# Antibody substitutions at the surface of an Lrp/AsnC domain

The target was an Lrp/AsnC ligand binding domain-containing protein from Bacteroidota.

Target sequence: MENSFFCNIKLKQHDKKIGHRFVEDILNIDEVVECYHISGDYDFILKVYAKDMKHYQDFVFNKLGSVESIGSTQYFCNGRNKKYA

Starting antibody Fv, numbered sequentially along each chain: VH: QVQLQESGGDLVKPGGSLRLSCAASGFTFRKFDMNWVRQAPGKGLEWLSSIGGFDGITNYADSVKGRFTISRDNAKNSLYLQMNSLRAEDTAVYYCARALSVINKPYPPDYWGQGTLVTVSS VL: QSALTQPPSASGSPGQSVTISCTGTSSDIGDNDYVSWYQQHPGKAPKLMIYEVDTRFSGVPDRFSGSKSGNTASLTVSGLQAEDEADYFCSSILPNGRVVFGGGTKLTVL

Folding the sequences together gives this model.
Amino acid sequence: MENSFFCNIKLKQHDKKIGHRFVEDILNIDEVVECYHISGDYDFILKVYAKDMKHYQDFVFNKLGSVESIGSTQYFCNGRNKKYA
Amino acid sequence: QVQLQESGGDLVKPGGSLRLSCAASGFTFRKFDMNWVRQAPGKGLEWLSSIGGFDGITNYADSVKGRFTISRDNAKNSLYLQMNSLRAEDTAVYYCARALSVINKPYPPDYWGQGTLVTVSS
Amino acid sequence: QSALTQPPSASGSPGQSVTISCTGTSSDIGDNDYVSWYQQHPGKAPKLMIYEVDTRFSGVPDRFSGSKSGNTASLTVSGLQAEDEADYFCSSILPNGRVVFGGGTKLTVL
């Protein structure tokens, strides 16, 4: 059973090319199951499946941390036992 | 290196059926939207159908709705177009093309295959 | 009959600029930012050149530029080179998720 996590993404620059590069990169990351474009203080929200908070934090540190286009990251955990793949 | 390769184009008679395939590599296929687009000899481009990466939602152009069915097999990294009730005006080169899949922001087909020729003739 | 109207041909001499127009409705162009341009050389697949009206796709030279005004989108090719001779198609992604193309413009470099 996997949990759903949501991660708010702000790109390092508000640039359509950087946005395209970001989306291309994160769609090739297995944990990312949905990508939402939004307006406001953040540019994208990612829906992420992970086994637990530890695996989610490993994803944030090891995989999101390597995505060059991200300027800052926030994430939101919406309950580990309520969400499924 | 994103690669798309169509196959299955052939000569068929009007009223016949044909199934096209598109083999994908170089990207996580299941995460991307996929499209079929055709081009009749000497004519422009006509979008036919799409299938979503996240939600599997399909869309069809009015010209093919009810006759063509788009599908995908994510385990095989393959896209399909089942074409039934073929007509002479369906003669074209058929392309598959990839698009980024983002909710609330559409992206255009970015990488295309080289196409496969379908000829519908008596 | 495409949903988007383009001139069937355009031409210019090397080093000149040419603008190709693409006209539709408000839902095709005027109120729609998801307008793209494709280049197609004979016998080849289309290549994405411009998306979201004015953004160049990866690897596209900066002499290609896009814009729109009202219900008309425009592709401008400056500093024309022989390799720019090709067919050019505009495209729009509609709110219902369908994609429409213009009829194409054959660009000739004289």
């Amino acid at each position: 059973m996997e949990n759903s996590f949501f991660c708010n993404i702000k790109l390092k620059q508000h640039d359509k090319k950087i946005g395209h590069r970001f989306v291309e990169d994160i769609l090739n990351i297995d944990e990312v199951v949905e990508c939402y474009h939004i307006s406001g203080d953040y540019d994208f929200i990612l829906k992420v499946y992970a086994k637990d908070m530890k695996h989610y934090q490993d994803f944030v540190f090891n995989k999101l941390g390597s995505v060059e286009s991200i300027g800052s990251t926030q994430y939101f955990c919406n309950g580990r036992n309520k969400k499924y793949a | 290196q994103v690669q798309l390769q169509e196959s299955g184009g052939d000569l068929v008679k009007p009223g016949g059926s044909l199934r096209l395939s598109c083999a994908a590599s170089g990207f996580t296929f299941r995460k991307f939207d996929m499209n079929w687009v055709r081009q009749a000899p000497g004519k422009g481009l006509e979008w036919l159908s799409s299938i979503g990466g996240f939600d599997g939602i399909t869309n069809y152009a009015d010209s093919v709705k009810g006759r063509f069915t788009i599908s995908r097999d994510n385990a095989k990294n393959s896209l399909y177009l089942q074409m039934n009730s073929l007509r002479a005006e369906d003669t074209a080169v058929y392309y598959c093309a990839r698009a980024l899949s983002v909710i609330n922001k559409p992206y255009p087909p970015d990488y295309w295959g080289q196409g496969t020729l379908v000829t519908v003739s008596s | 009959q495409s949903a988007l109207t383009q001139p069937p041909s355009a031409s210019g001499s090397p080093g000149q600029s040419v603008t190709i127009s693409c006209t539709g409705t408000s839902s095709d162009i005027g109120d729609n930012d998801y307008v793209s341009w494709y280049q197609q050389h004979p016998g080849k697949a289309p290549k994405l050149m411009i998306y979201e009206v004015d953004t160049r796709f990866s690897g596209v030279p900066d002499r290609f530029s896009g814009s729109k005004s009202g219900n008309t989108a425009s592709l401008t090719v400056s500093g024309l080179q022989a390799e720019d001779e090709a067919d050019y198609f505009c495209s729009s992604i509609l709110p219902n998720g369908r994609v429409v193309f213009g009829g194409g413009t054959k660009l000739t470099v004289l």

Every structure and outcome here was predicted, and none rests on a binding measurement.

## CDR-H3 and the light chain

The first variant combined H:I103L in CDR-H3 with L:E52Q in CDR-L2, and its predicted affinity was lower than that of the start, which remained the running best. (H: and L: mark the antibody's heavy and light chains; unprefixed residues are the target's.) Like isoleucine, H:Leu103 lay against Glu34 and Tyr36 and formed backbone hydrogen bonds with Cys35 and His37, along a target strand. L:Gln52 lost the backbone hydrogen bond to Lys16 and most of its contact there, making it the more visible suspect.

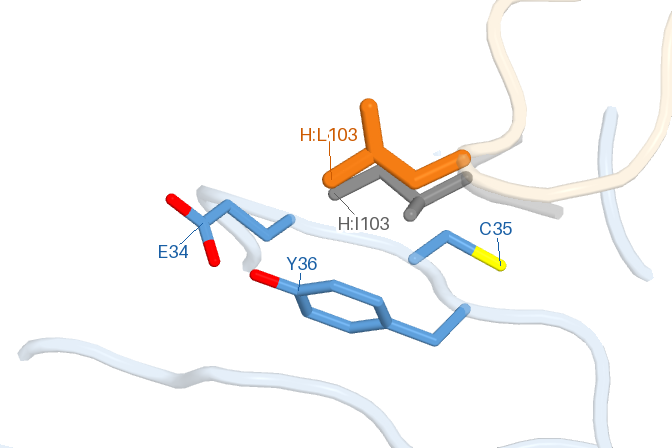
H:I103L beside Glu34, Cys35 and Tyr36, with the old side chain in gray, the new one in orange and target residues in blue. Throughout, dashed lines are the polar contacts of just the one model drawn; the discussion ignores those that don't recur across predictions.

H:V102T, with L:Y51H in the framework and L:D54Q in CDR-L2, came out far behind in the prediction. H:Val102 had nestled among Val23, Cys35, Tyr36, His37 and Phe44. Threonine, similar in shape but polar, lost Tyr36 and Phe44, and the neighboring backbone bond to His37 disappeared. The light chain also gave up its hydrogen bonds and salt bridge to Lys16, so either region could have been responsible.

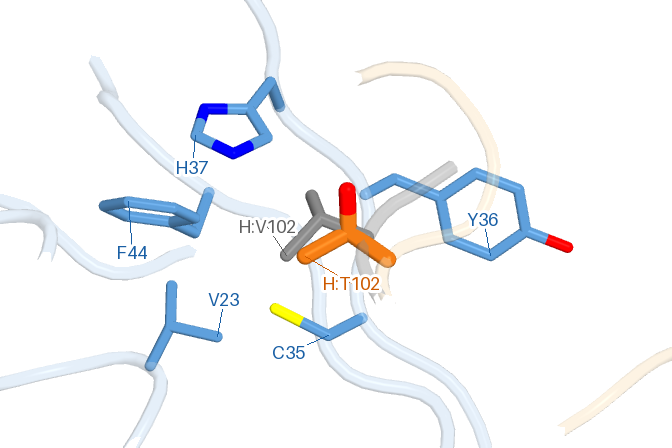
H:V102T among Val23, Cys35, Tyr36, His37 and Phe44.

## The target helix and adjoining loop

H:R30N, in CDR-H1, was predicted to be harmless but brought no gain and was not kept. Arginine had formed a salt bridge with Asp30 in a target loop, whereas asparagine made no lasting contact. That charge pair apparently contributed little, as is common when water competes for both partners.

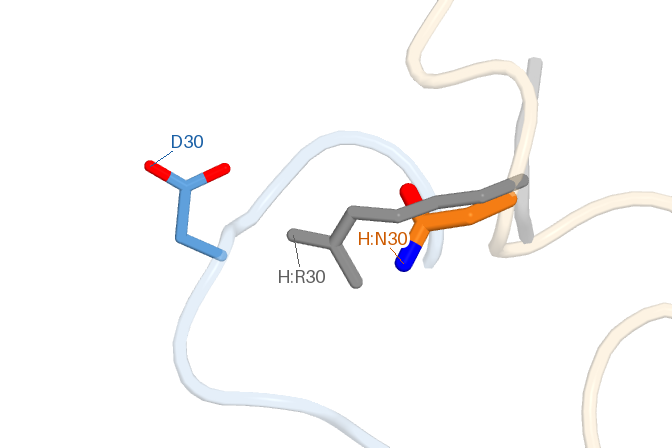
H:R30N near the target's Asp30.

Together, H:F29V in CDR-H1 and H:L100E and H:N104G in CDR-H3 were predicted to destabilize the complex. Positions H:29 and H:104 had little or no target contact before or after. H:Leu100 had covered His20, Val23, Glu24 and Leu27 on the helix; glutamate lost His20 and brought a negative charge close to Glu24, a plausible penalty. In CDR-H1, the hydrogen bonds to Asn28 and the salt bridge to Asp30 also vanished.

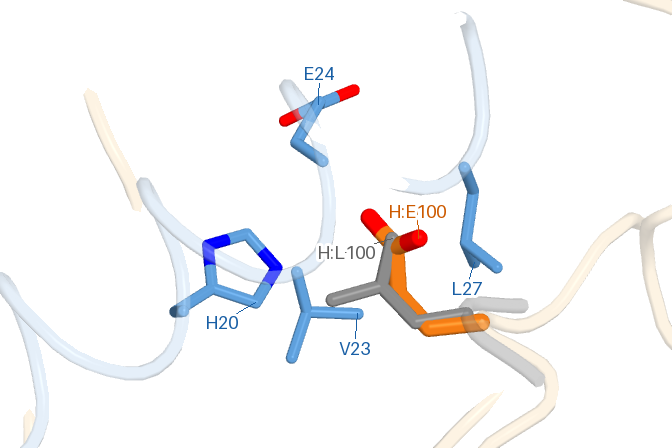
H:L100E with His20, Val23, Glu24 and Leu27.

With H:T28M alone, in CDR-H1, predicted affinity was higher, and this variant became the running best. Methionine gave up threonine's side-chain hydrogen bond to Asn28 but kept the backbone one, and it reached beyond Asn28 to Ile29 and Asp30. In this setting, broader packing seemed to outweigh the lost polar contact.

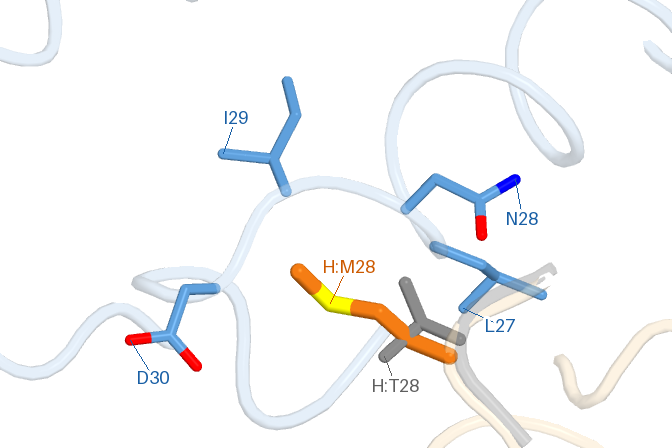
H:T28M alongside Leu27, Asn28, Ile29 and Asp30.

The CDR-H3 pair H:R98Y and H:V102K scored far below the new running best. Tyrosine removed the salt bridge from H:Arg98 to Glu24. Lysine hydrogen-bonded to His37 but lost Cys35, Tyr36 and Phe44, and H:Ile103 no longer paired with the strand backbone. New contacts from H:Asn104 to His37 and L:Glu52 to Lys16 did not compensate. A long, charged side chain probably fitted valine's largely nonpolar site poorly, though its effect was not isolated.

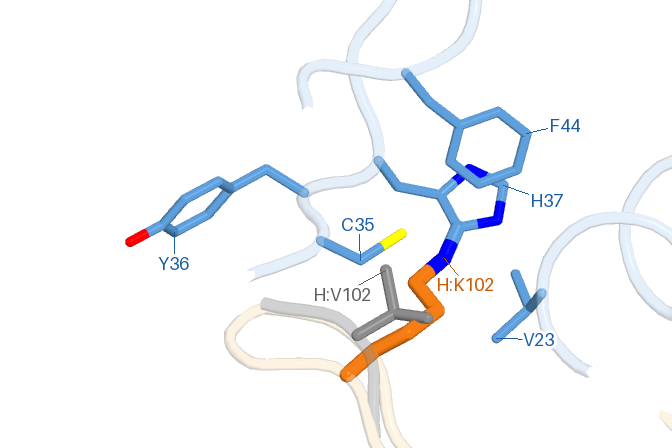
H:V102K with Val23, Cys35, Tyr36, His37 and Phe44.

Combining L:Y51R with the CDR-L2 substitution L:F57Q lowered predicted affinity. Both aromatic rings had rested against His20. Arginine kept that contact and added a hydrogen bond to the Lys16 backbone, but glutamine only grazed His20, and H:Phe32 lost touch with Asn28. The result suggested that aromatic packing around the histidine was worth more than the added bond.

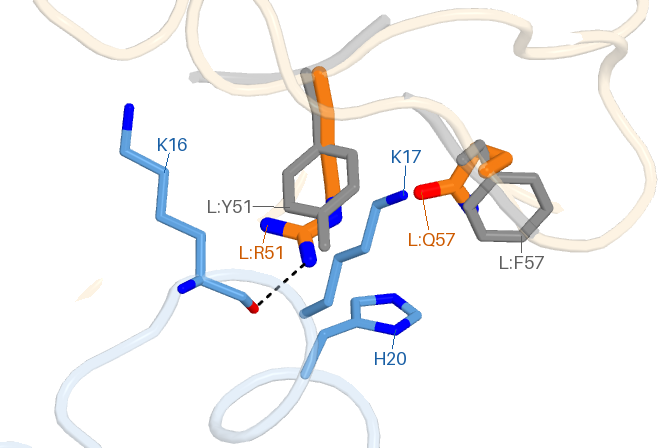
L:Y51R and L:F57Q near Lys16, Lys17 and His20.

## CDR-H1 and its partners across the interface

H:K31H left predicted affinity essentially unchanged and was not carried forward. Lysine had hydrogen-bonded to the backbone of Ile29, Asp30 and Val32. Histidine bonded to the backbone of Leu27 and Val32, still leaned on Leu27 and also touched Asp30. Hydrogen bonding here did not appear to require a full positive charge.

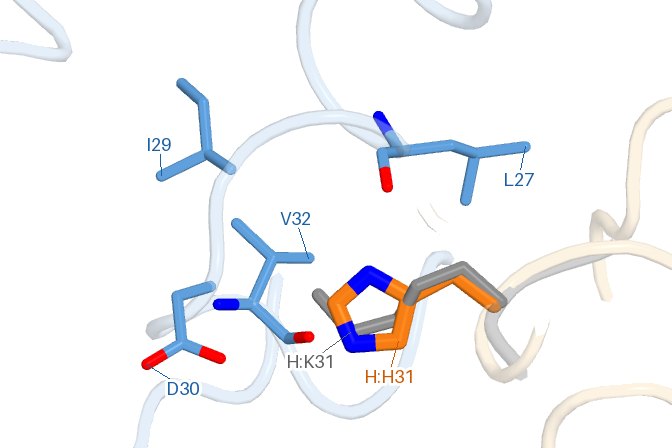
H:K31H beside Leu27, Ile29, Asp30 and Val32.

H:K31N with H:I103Y came out ahead in the prediction, and both joined H:Met28 in the running best. Asparagine bonded to the Leu27 and Val32 backbone, much as histidine had. Tyrosine preserved the strand pairing and lay against Glu34 and Tyr36, perhaps covering them more fully with its ring. New hydrogen bonds also ran from H:Arg30 to the Asp30 backbone and from H:Asn104 to the His37 backbone. Neither substitution could be credited alone.

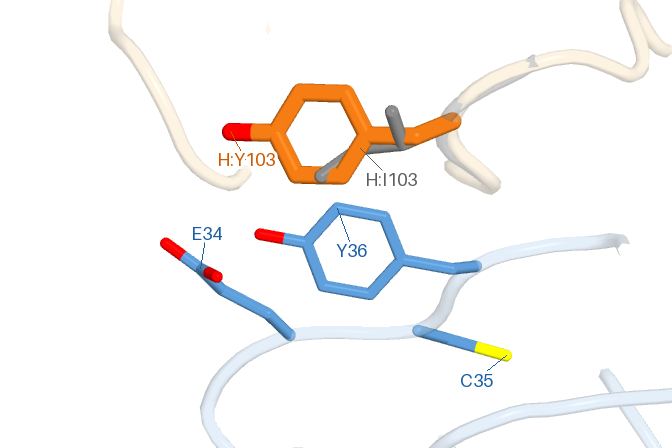
H:I103Y with Glu34, Cys35 and Tyr36.

The reversion H:M28T scored about level with the running best, so methionine stayed. Threonine added a hydrogen bond to the Asn28 backbone but did not reach Asp30, and the H:Arg30 salt bridge was lost. Methionine's earlier advantage therefore seemed to depend on the surrounding sequence.

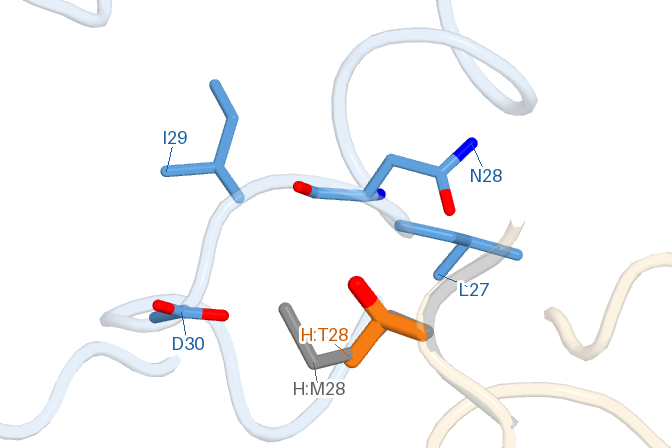
H:M28T next to Leu27, Asn28, Ile29 and Asp30.

For H:R30K with H:F32D, predicted affinity was far lower. H:Arg30 had bonded to Asp30 and Val32, while H:Phe32 had rested on Leu27 and Asn28. The variant could not be placed reliably on the target, so its contacts were unknown. Repulsion between the new aspartate and a surface bearing Glu24 and Asp30 was one possible cause.

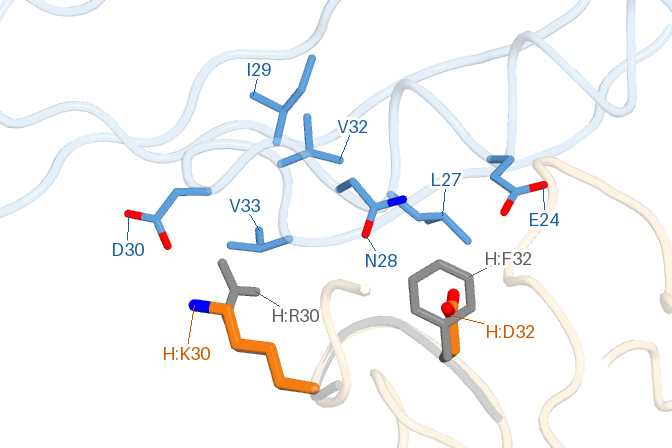
H:R30K and H:F32D, laid onto the earlier design's pose, near Glu24, Leu27, Asn28, Asp30 and Val32.

Pairing H:N31V with L:T55L in CDR-L2 was predicted to destabilize the complex severely. Again, no trustworthy arrangement of the partners emerged. Valine cannot supply the side-chain hydrogen bonds that asparagine had made to Leu27 and Val32, which offered one explanation. Leucine might also have fitted poorly where L:Thr55 had met Lys16 and Lys17.

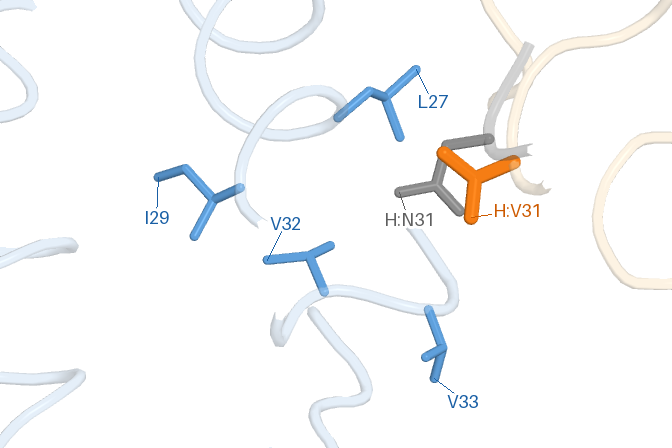
H:N31V with Leu27, Ile29, Val32 and Val33.

The combination of H:M28L, H:F32N and L:T55P was predicted to be helpful and became the running best. H:Leu28 held on to Asn28 but not Asp30, H:Asn32 only brushed Leu27, and the H:Arg30 salt bridge disappeared. L:Pro55 touched Lys16 and Lys17, as threonine had. These contacts did not explain the gain, although proline may have stiffened CDR-L2 in a useful shape. An aromatic ring at H:32 was evidently dispensable in this combination.

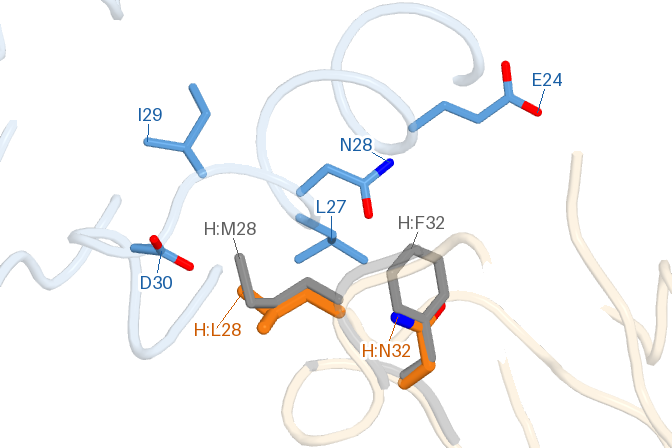
H:M28L and H:F32N near Glu24, Leu27, Asn28, Ile29 and Asp30.

## CDR-H3 between helix and strand

A variant carrying H:V102I, H:Y103I and L:Y51S scored below the running best. The larger H:Ile102 reached Leu27 but lost Tyr36 and Phe44, hinting that shape mattered as well as hydrophobicity. H:Ile103 kept the strand pairing, while L:Ser51 no longer reached His20. Hydrogen bonds from H:Arg30 to Val32 and H:Asn104 to His37 also went, as did the L:Pro55 contact with Lys17, leaving several possible causes.

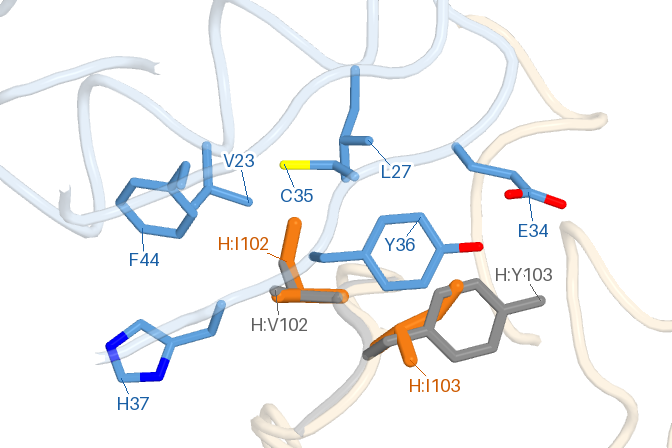
H:V102I and H:Y103I among Val23, Leu27, Glu34, Cys35, Tyr36, His37 and Phe44.

H:L100F, H:S101T and L:Y51F together fell far behind in the prediction. H:Phe100 touched the same helix residues as leucine, H:Thr101 lost serine's faint contacts, and L:Phe51 lay against Lys16 and His20. CDR-L2 lost contact with Lys17, while the H:Arg30 salt bridge returned. These changes hardly accounted for so large a drop, though extra bulk in CDR-H3 might have strained the fit.

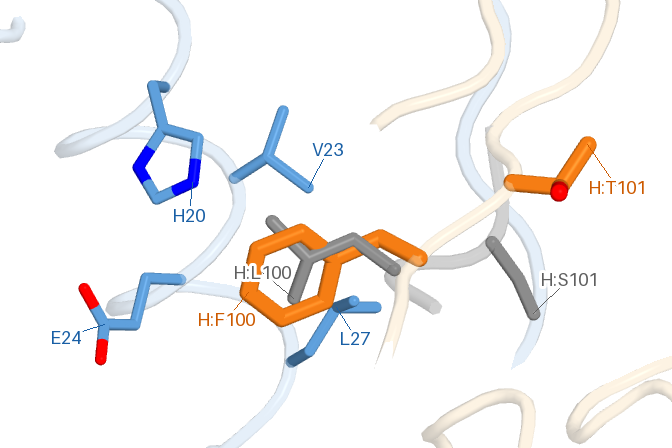
H:L100F and H:S101T beside His20, Val23, Glu24 and Leu27.

H:F27L in CDR-H1, together with H:S101K and L:P55L, was predicted to be harmful. Both heavy-chain positions remained marginal to the interface. L:Leu55 kept Lys16 but lost Lys17, and H:Phe54 in CDR-H2 came away from Leu27, Glu34 and Cys35. That indirect loss may have mattered, since residues with little target contact can still position neighboring loops.

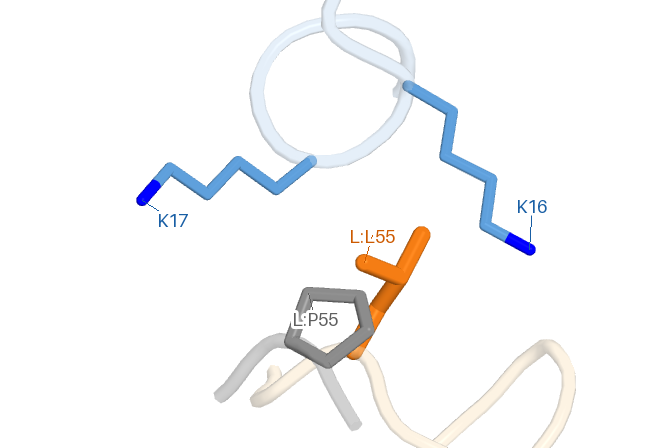
L:P55L next to Lys16 and Lys17.

On its own, H:Y103P gave a lower predicted affinity. Proline still touched Tyr36 but lost Glu34 and the backbone bonds to Cys35 and His37, and H:Val102 parted from Phe44. Isoleucine, leucine and tyrosine had all supported this pairing. Proline lacks a backbone NH and restricts the chain's geometry, which probably explained the difference.

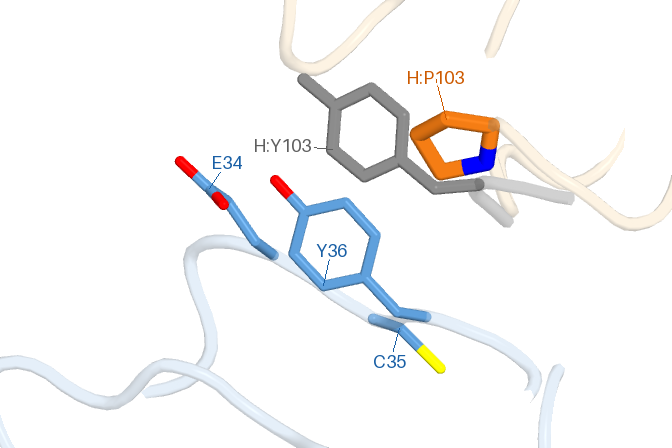
H:Y103P beside Glu34, Cys35 and Tyr36.

## The interface as a whole

The best design overall carried H:T28L, H:K31N, H:F32N, H:I103Y and L:T55P relative to the start. It scored far above the starting antibody, and its interface was predicted with confidence.

Its sequence: VH: QVQLQESGGDLVKPGGSLRLSCAASGFLFRNNDMNWVRQAPGKGLEWLSSIGGFDGITNYADSVKGRFTISRDNAKNSLYLQMNSLRAEDTAVYYCARALSVYNKPYPPDYWGQGTLVTVSS VL: QSALTQPPSASGSPGQSVTISCTGTSSDIGDNDYVSWYQQHPGKAPKLMIYEVDPRFSGVPDRFSGSKSGNTASLTVSGLQAEDEADYFCSSILPNGRVVFGGGTKLTVL

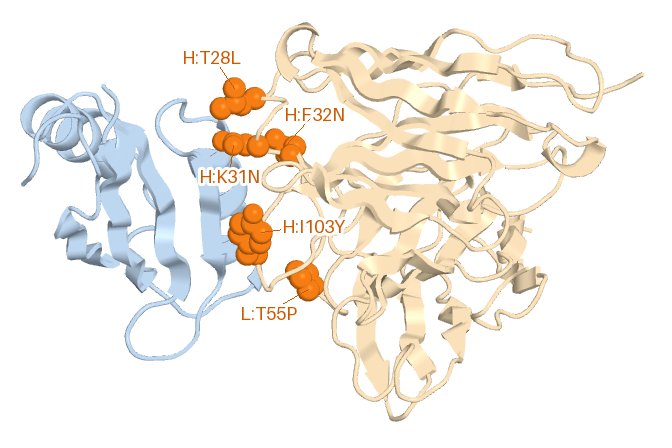
The whole final complex, with the target in pale blue, the binder in pale orange and side chains that differ from the start as orange spheres.

The predictions favored a binder anchored by CDR-H3: leucine at H:100 against the helix, a compact nonpolar valine at H:102 reaching Phe44, and a residue at H:103 whose backbone could pair with Cys35 and His37, tyrosine in the best design. In CDR-H1, they favored a hydrogen-bond donor at H:31 facing the target backbone. Several side chains served at H:28, each with a backbone bond to Asn28, and the salt bridge to Asp30 was optional. On the light chain, the preferred design kept L:Tyr51 and L:Phe57 around His20, acidic L:Glu52 and L:Asp54 at Lys16, and L:Pro55 against Lys16 and Lys17.

The clearest thing to avoid was proline at H:103. The predictions also disfavored variants with polar or larger residues at H:102, glutamate or phenylalanine at H:100, valine at H:31, aspartate at H:32, leucine at L:55 or a replacement for L:Tyr51. Each of those came with other substitutions, so the individual warnings were less certain.